Student: The target is a PilN domain-containing protein from a Deltaproteobacteria bacterium, possibly just one domain: MIDDLTKKKVGPVKIMESLSLATPARLWLTEFRESGGNLTLAGLAVDNQTVADFLKSLATSAYFANVDLVETTQVEQEGVPLKKFSIRSQLLYQAALPPASPQKPAAPPAPAKGGK

The starting minibinder is: DEREEFRKILRKALAKARKEMEEMEEEAGEKVDPEDLRRLKEAFHEFEAFVEYAEKKGDSKELREKLLDKKMAFSKAMQRLMLELFAQALLN

Computed backbone of the complex, before any changes:
Amino acid sequence: MIDDLTKKKVGPVKIMESLSLATPARLWLTEFRESGGNLTLAGLAVDNQTVADFLKSLATSAYFANVDLVETTQVEQEGVPLKKFSIRSQLLYQAALPPASPQKPAAPPAPAKGGK
Amino acid sequence: DEREEFRKILRKALAKARKEMEEMEEEAGEKVDPEDLRRLKEAFHEFEAFVEYAEKKGDSKELREKLLDKKMAFSKAMQRLMLELFAQALLN
């Protein structure tokens, strides 16, 4: 229908939910940046297996493609050794559905700021 | 010397957490659920209070486990807000 473009708006909520479900209990994100569909994540985990589990969870999600572990290093917090990781991925929120037809009906009698 | 090294580690961790919380507060503004922001501040204050307690008690295995638990709770509260901001950014 005329709201096919709203697919992007549903995507952010689903992406947030998917990330929350994908993060293991002993892994937490410290940095989250997206630009033009390119996602960069950084965080900490108790060990490399936990990082690997996170990568698998992301790779099976419909919203993440080309999940790549960029770097891991060992750090120490509160006397406990942890793994600091950095991951890159692409968000597929635009690839899940093609854009609607460019035949756009005349704007509804919309507010003056219809261009938003 | 060992106690002082432990105290330095704790103070550094607390300072980093405070900076992260303050930056999140500034960035979040009204974009996030205010209850989630309140929970972040509570988790930070619990971590802070336990760090101060740990500085007095000294290093032990039980203390390290509780410190990690408090830090994880703080970090998960931060993560929730980061995800809210990400979702807001994608809506625009």

Where do they meet?

Tutor: The binder's third helix lies along target strand residues Leu27 to Glu34, reaching a loop at Glu78 on one side and a helix at Pro12 on the other. All structures and outcomes here are predictions, with no binding measurements behind them.

Student: The first trial changes the binder's phenylalanine 47 to leucine and leucine 90 to tyrosine. Phe47 grazes target Glu78; Leu90 touches target Pro12, Glu34 and Tyr93.

Tutor: Predicted binding is essentially unchanged. Tyr90 gains a hydrogen bond to target Tyr93 but loses Glu34, perhaps an even trade. The starting design remains the incumbent, the best so far, on which each trial builds.

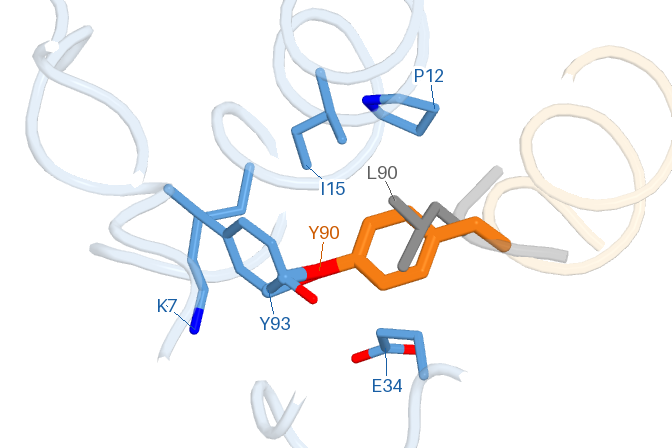
Leucine 90 to tyrosine near target Pro12 and Tyr93, with the old side chain gray, the new orange and target residues blue. In every panel, a dashed line is a polar contact in that particular model; the text counts only contacts that most of the models share.

Student: What about lysine 76 to glutamate with leucine 90 to phenylalanine? Lys76 hydrogen-bonds to the target backbone at Pro24 and Leu27.

Tutor: The pair is computed to be unfavorable, with no reliable pose. Glutamate cannot donate hydrogen bonds to backbone carbonyls as lysine does, which may be the cost.

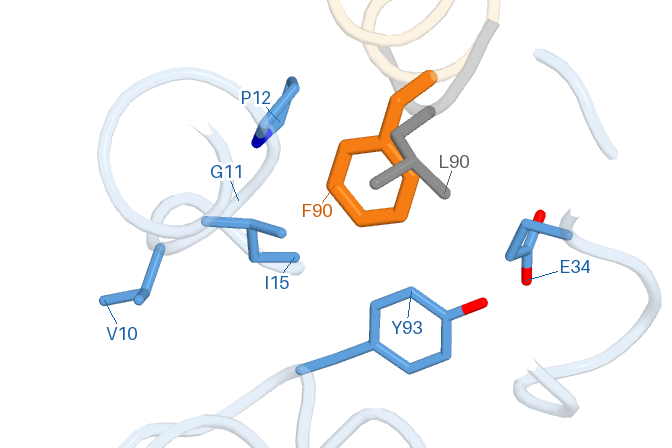
Leucine 90 to phenylalanine near target Pro12, Glu34 and Tyr93.

Student: Next come isoleucine 9 to asparagine, lysine 12 to alanine and methionine 72 to isoleucine. Ile9 brushes target Glu78, Lys12 has no lasting contact, and Met72 rests against target Trp28.

Tutor: This is predicted to bind far better and becomes the incumbent. Ile72 touches both Arg26 and Trp28 of the target. Its stiffer, branched side chain may fit there more snugly, though the other replacements could contribute.

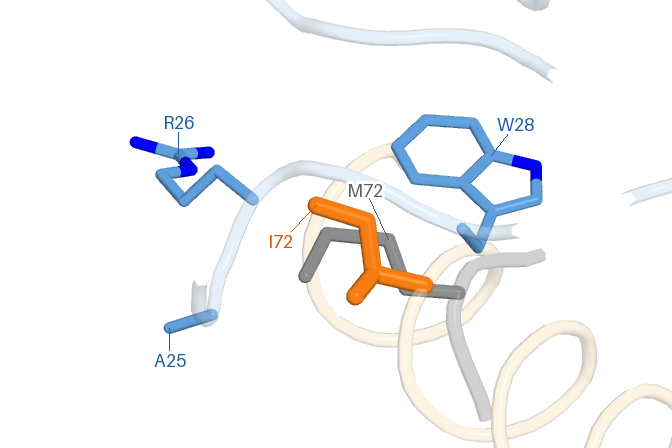
Methionine 72 to isoleucine beside target Arg26 and Trp28.

Student: And serine 75 to threonine with methionine 82 to leucine? Ser75 hydrogen-bonds to target Trp28; Met82 lies across target Leu29, Thr30 and Phe32.

Tutor: Predicted binding is sharply reduced, and the pose is uncertain. Both replacements add branching, which might crowd the target strand.

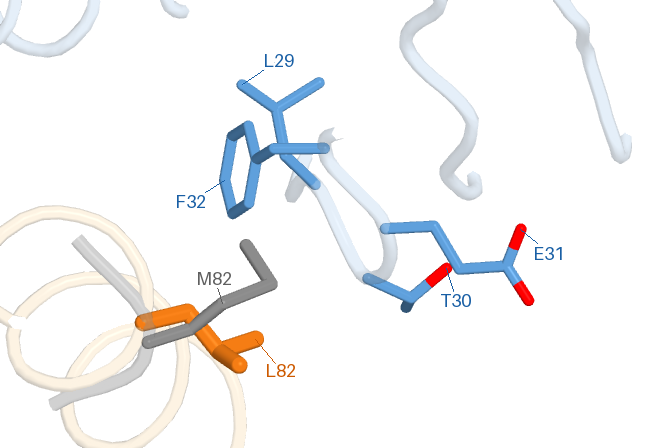
Methionine 82 to leucine beside target Leu29, Thr30 and Phe32.

Student: Suppose we take methionine 82 to histidine and phenylalanine 86 to tyrosine, where Phe86 touches target Phe32 and Glu34.

Tutor: That is computed to be strongly unfavorable. Tyr86 bonds to the backbone of target Glu34, but His82 keeps only Phe32, and the binder's Leu83, Ala87 and Leu90 each lose a contact. One hydrogen bond apparently cannot repay the lost packing.

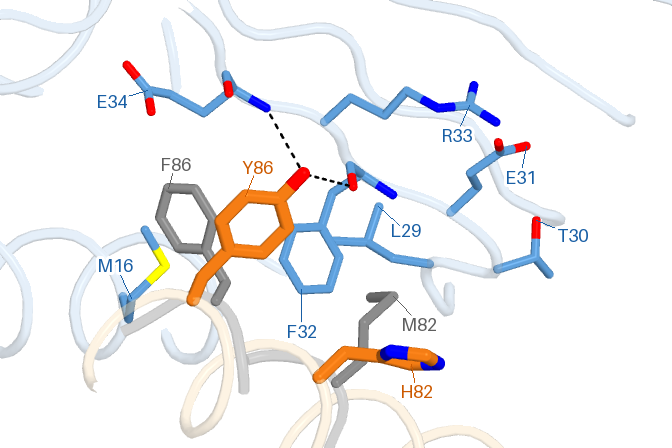
Methionine 82 to histidine and phenylalanine 86 to tyrosine along target Leu29 to Glu34.

Student: How about lysine 76 to arginine and glutamine 79 to threonine? Both old residues bond to target backbone, Gln79 at Leu29.

Tutor: The variant is predicted to bind worse. The same contacts persist, so they don't explain the decline.

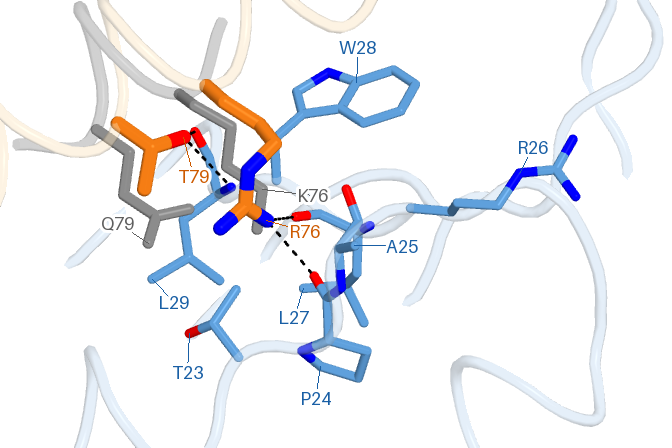
Lysine 76 to arginine and glutamine 79 to threonine near target Pro24, Leu27 and Leu29.

Student: Now methionine 82 to arginine, on the strand, and leucine 91 to methionine, against target Pro12.

Tutor: Predicted binding is improved, and both are carried forward. Arg82 covers target Thr30 and Phe32, Met91 adds target Lys9, and the binder's Phe86 gains Arg33 and Leu39. Arginine's long stem can pack much like methionine while its charge stays wet, which may suit a strand's edge.

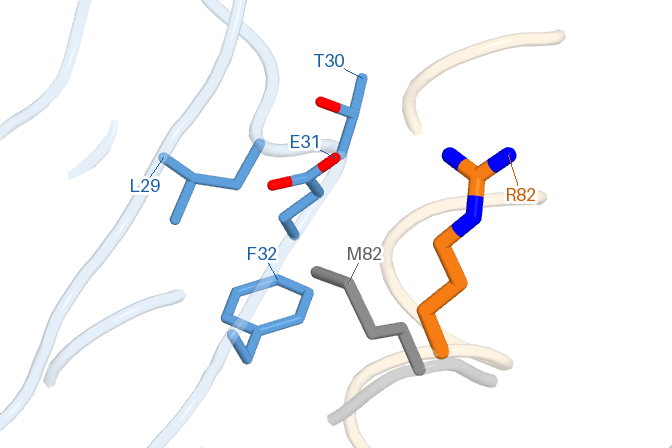
Methionine 82 to arginine beside target Thr30 and Phe32.

Student: What of glutamate 65 to methionine and lysine 76 to tyrosine? Glu65 forms a salt bridge with target Arg26, and Lys76 now also bonds to target Thr23.

Tutor: Together they are predicted to bind much worse. Tyr76 still bonds to backbone, but the Thr23 bond and the salt bridge disappear. Either loss could matter.

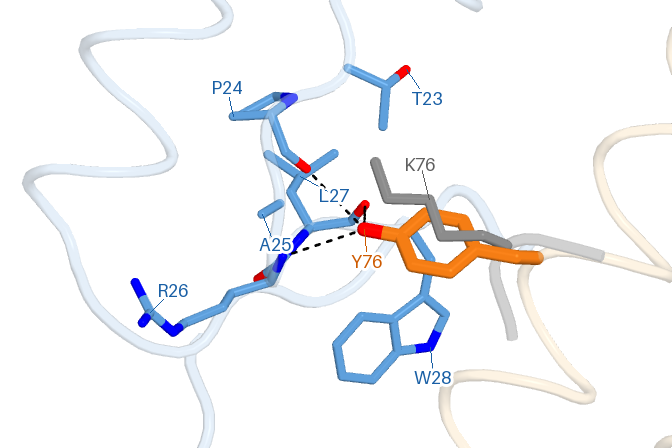
Lysine 76 to tyrosine among target Thr23 to Trp28.

Student: Then phenylalanine 86 to tyrosine with leucine 90 to lysine? Phe86 touches target Phe32, Arg33, Glu34 and Leu39; Leu90 touches Pro12 and Glu34.

Tutor: Predicted binding is reduced. Lys90 makes a salt bridge with target Glu34, yet Tyr86 loses Arg33 and Leu39, and the binder's Arg82 leaves the strand. The added hydroxyl may disturb the ring's fit.

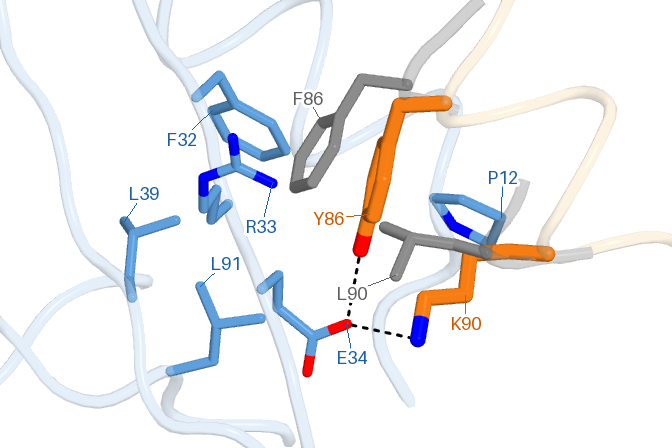
Phenylalanine 86 to tyrosine and leucine 90 to lysine near target Pro12, Phe32 and Glu34.

Student: Consider arginine 64 to glutamine, arginine 82 to methionine and alanine 87 to glutamine. Arg64 skims target Gly79, Arg82 covers Thr30 and Phe32, and Ala87 meets Pro12.

Tutor: The set is computed to be very unfavorable. Met82 keeps arginine's contacts, while Gln87 spreads onto target Pro12, Val13 and Met16. A larger polar group may be unwelcome on that nonpolar helix face.

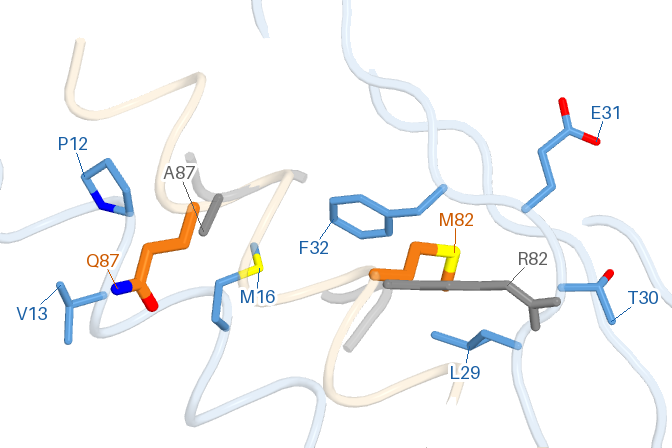
Arginine 82 to methionine and alanine 87 to glutamine near target Pro12, Met16 and Phe32.

Student: And isoleucine 72 to valine with glutamine 79 to methionine? Ile72 spans target Arg26 and Trp28, and Gln79 holds the Leu29 backbone.

Tutor: Predicted binding is greatly reduced. Val72 loses Arg26. Met79 touches more of the target strand but gives up the hydrogen bond, suggesting that extra surface is a poor substitute.

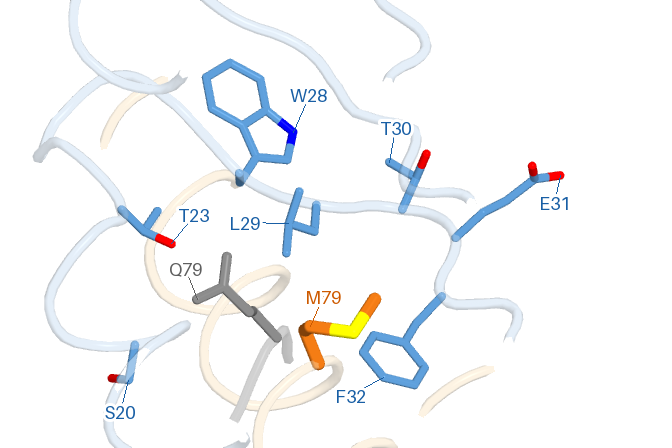
Glutamine 79 to methionine along target Leu29 to Phe32.

Student: What happens with lysine 71 to alanine and arginine 82 to lysine? Lys71 only brushes target Trp28, Gln77 and Glu78, while Arg82 lies on the strand.

Tutor: Predicted binding is about level, so the incumbent stays. Ala71 makes no lasting contact, while Lys82 touches target Phe32 and bonds to the Thr30 backbone. Another long, positive side chain seems acceptable there.

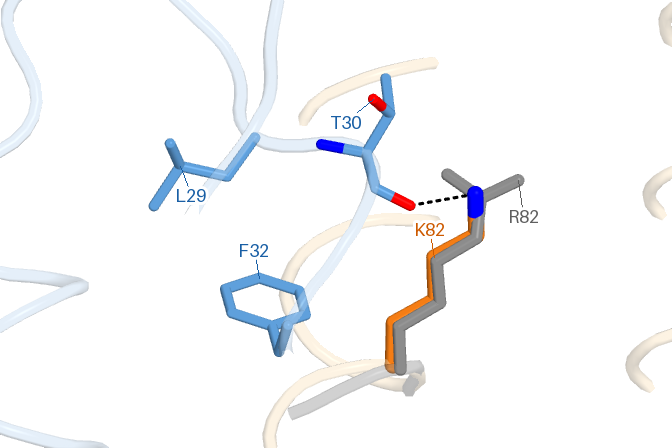
Arginine 82 to lysine beside target Thr30 and Phe32.

Student: Take phenylalanine 86 to tyrosine, by target Phe32, with alanine 87 to aspartate, by target Pro12.

Tutor: This is predicted to bind far worse. Tyr86 bonds to target Glu34 but again loses Arg33 and Leu39, and Asp87 hardly meets the target helix. A charge beside nonpolar residues probably adds a penalty.

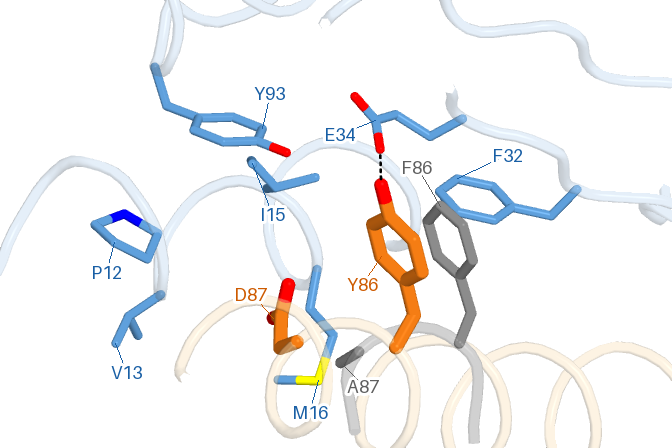
Phenylalanine 86 to tyrosine and alanine 87 to aspartate near target Pro12, Phe32 and Glu34.

Student: How do lysine 76 to threonine and glutamine 79 to leucine fare, at the two positions bonded to target backbone around Leu27 and Leu29?

Tutor: They are computed to be highly unfavorable, with no dependable pose. Threonine is probably too short to replace lysine, and leucine's side chain cannot hydrogen-bond.

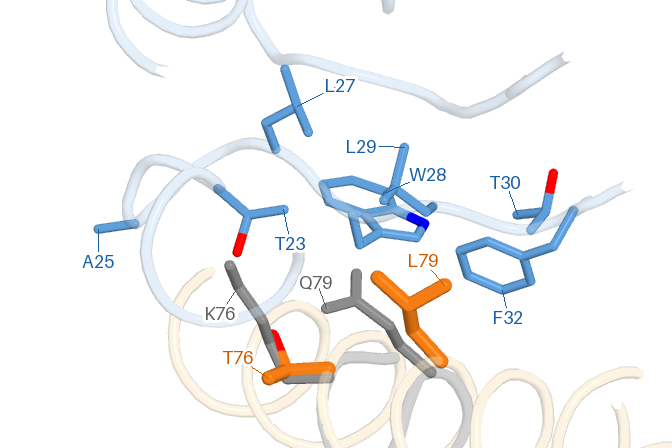
Lysine 76 to threonine and glutamine 79 to leucine, overlaid on the incumbent's pose near target Thr23, Leu27 and Leu29.

Student: And lysine 71 to tyrosine, lightly touching target Gln77, with glutamine 79 to tryptophan, at target Leu29?

Tutor: Predicted binding is much reduced, and the placement is unreliable. Tryptophan may be too bulky against the strand, though Tyr71 could share the blame.

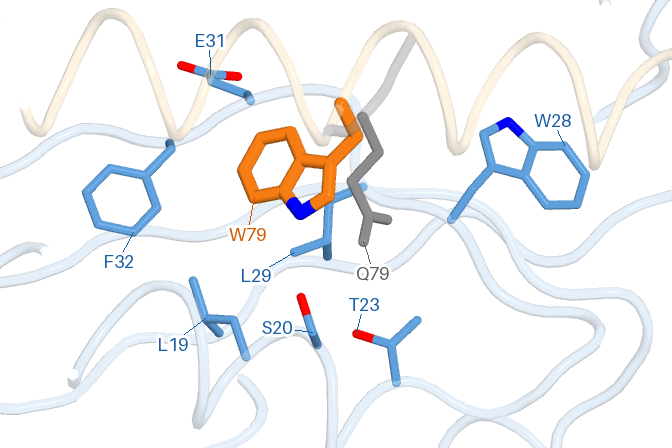
Glutamine 79 to tryptophan near target Leu19, Leu29 and Phe32.

Student: What about leucine 67 to tyrosine and alanine 89 to arginine? Neither old residue has a lasting target contact.

Tutor: The pair is computed to be strongly favorable and becomes the incumbent. Tyr67 bonds to the target's Glu78 backbone and rests on Val80, Arg89 bonds to its Phe32 backbone, and the binder's Lys71 regains a bond to Gln77. Longer side chains seem to secure both ends of the interface without sacrificing existing anchors.

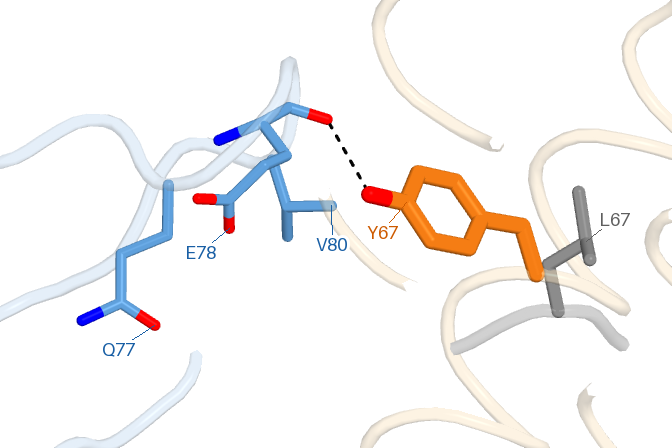
Leucine 67 to tyrosine beside target Gln77, Glu78 and Val80.

Student: Next are leucine 68 to valine, glutamate 84 to arginine and methionine 91 to valine. They touch target Val46, Met16 (faintly) and Pro12, respectively.

Tutor: That combination is predicted to bind worse. Arg84 leans on Met16 and Val91 keeps Pro12, but Val68 shifts to target Val80 and the binder's Lys71 loses Gln77. Valine also favors helices less, which may contribute.

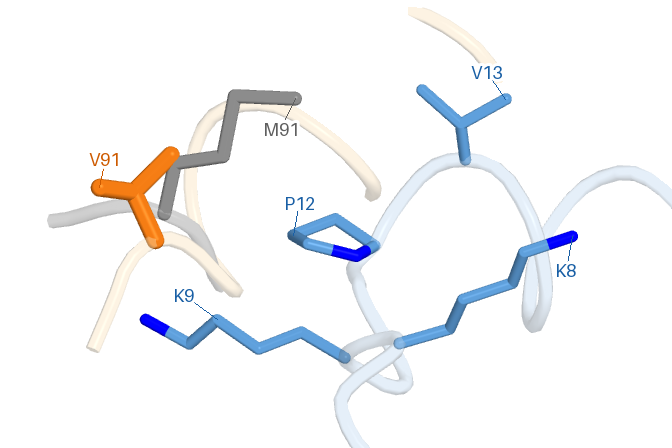
Methionine 91 to valine near target Lys9 and Pro12.

Student: And isoleucine 72 to glutamine, arginine 82 to glutamine and alanine 87 to phenylalanine? The old residues touch target Arg26 and Trp28, Thr30 and Phe32, and Pro12 and Met16, respectively.

Tutor: Predicted binding is severely reduced, with no trustworthy pose. Gln72 may weaken nonpolar packing, and Phe87 may crowd the target helix.

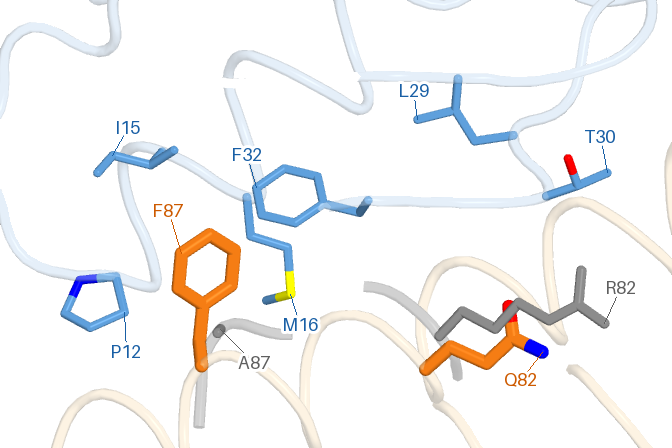
Alanine 87 to phenylalanine and arginine 82 to glutamine near target Pro12, Met16 and Phe32.

Student: Which design is best overall?

Tutor: The one carrying Asn9, Ala12, Tyr67, Ile72, Arg82, Arg89 and Met91. It is predicted to bind far better than the start, with a confidently modelled interface: DEREEFRKNLRAALAKARKEMEEMEEEAGEKVDPEDLRRLKEAFHEFEAFVEYAEKKGDSKELREKYLDKKIAFSKAMQRLRLELFAQRLMN

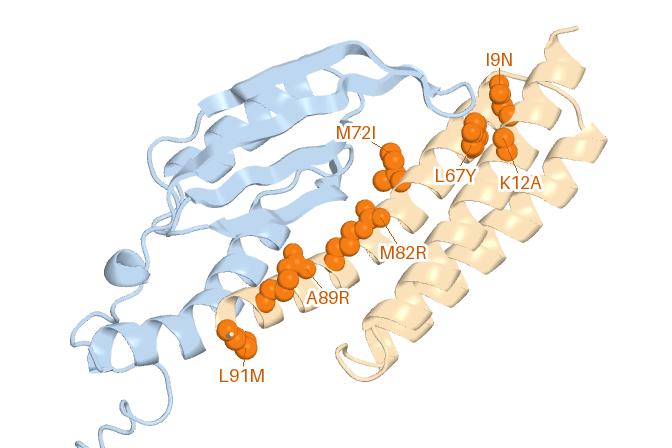
The final complex, with the target pale blue, the binder pale orange and side chains that differ from the start as orange spheres.

Student: So what does this target want?

Tutor: The predictions favor hydrogen-bond donors reaching its backbone: the binder's Lys76 and Gln79 centrally, with Tyr67 and Arg89 at the ends. They favor Ile72 and a small Ser75 against target Trp28, a long positive residue at binder position 82, and nonpolar Leu83, Phe86, Ala87, Leu90 and Met91 around target Phe32 and Pro12.

Every variant that replaces Lys76 or Gln79, puts tyrosine at 86 or enlarges Ala87 is predicted to bind worse, so those are the changes to avoid. Because replacements always come in groups, each single-position preference remains an inference.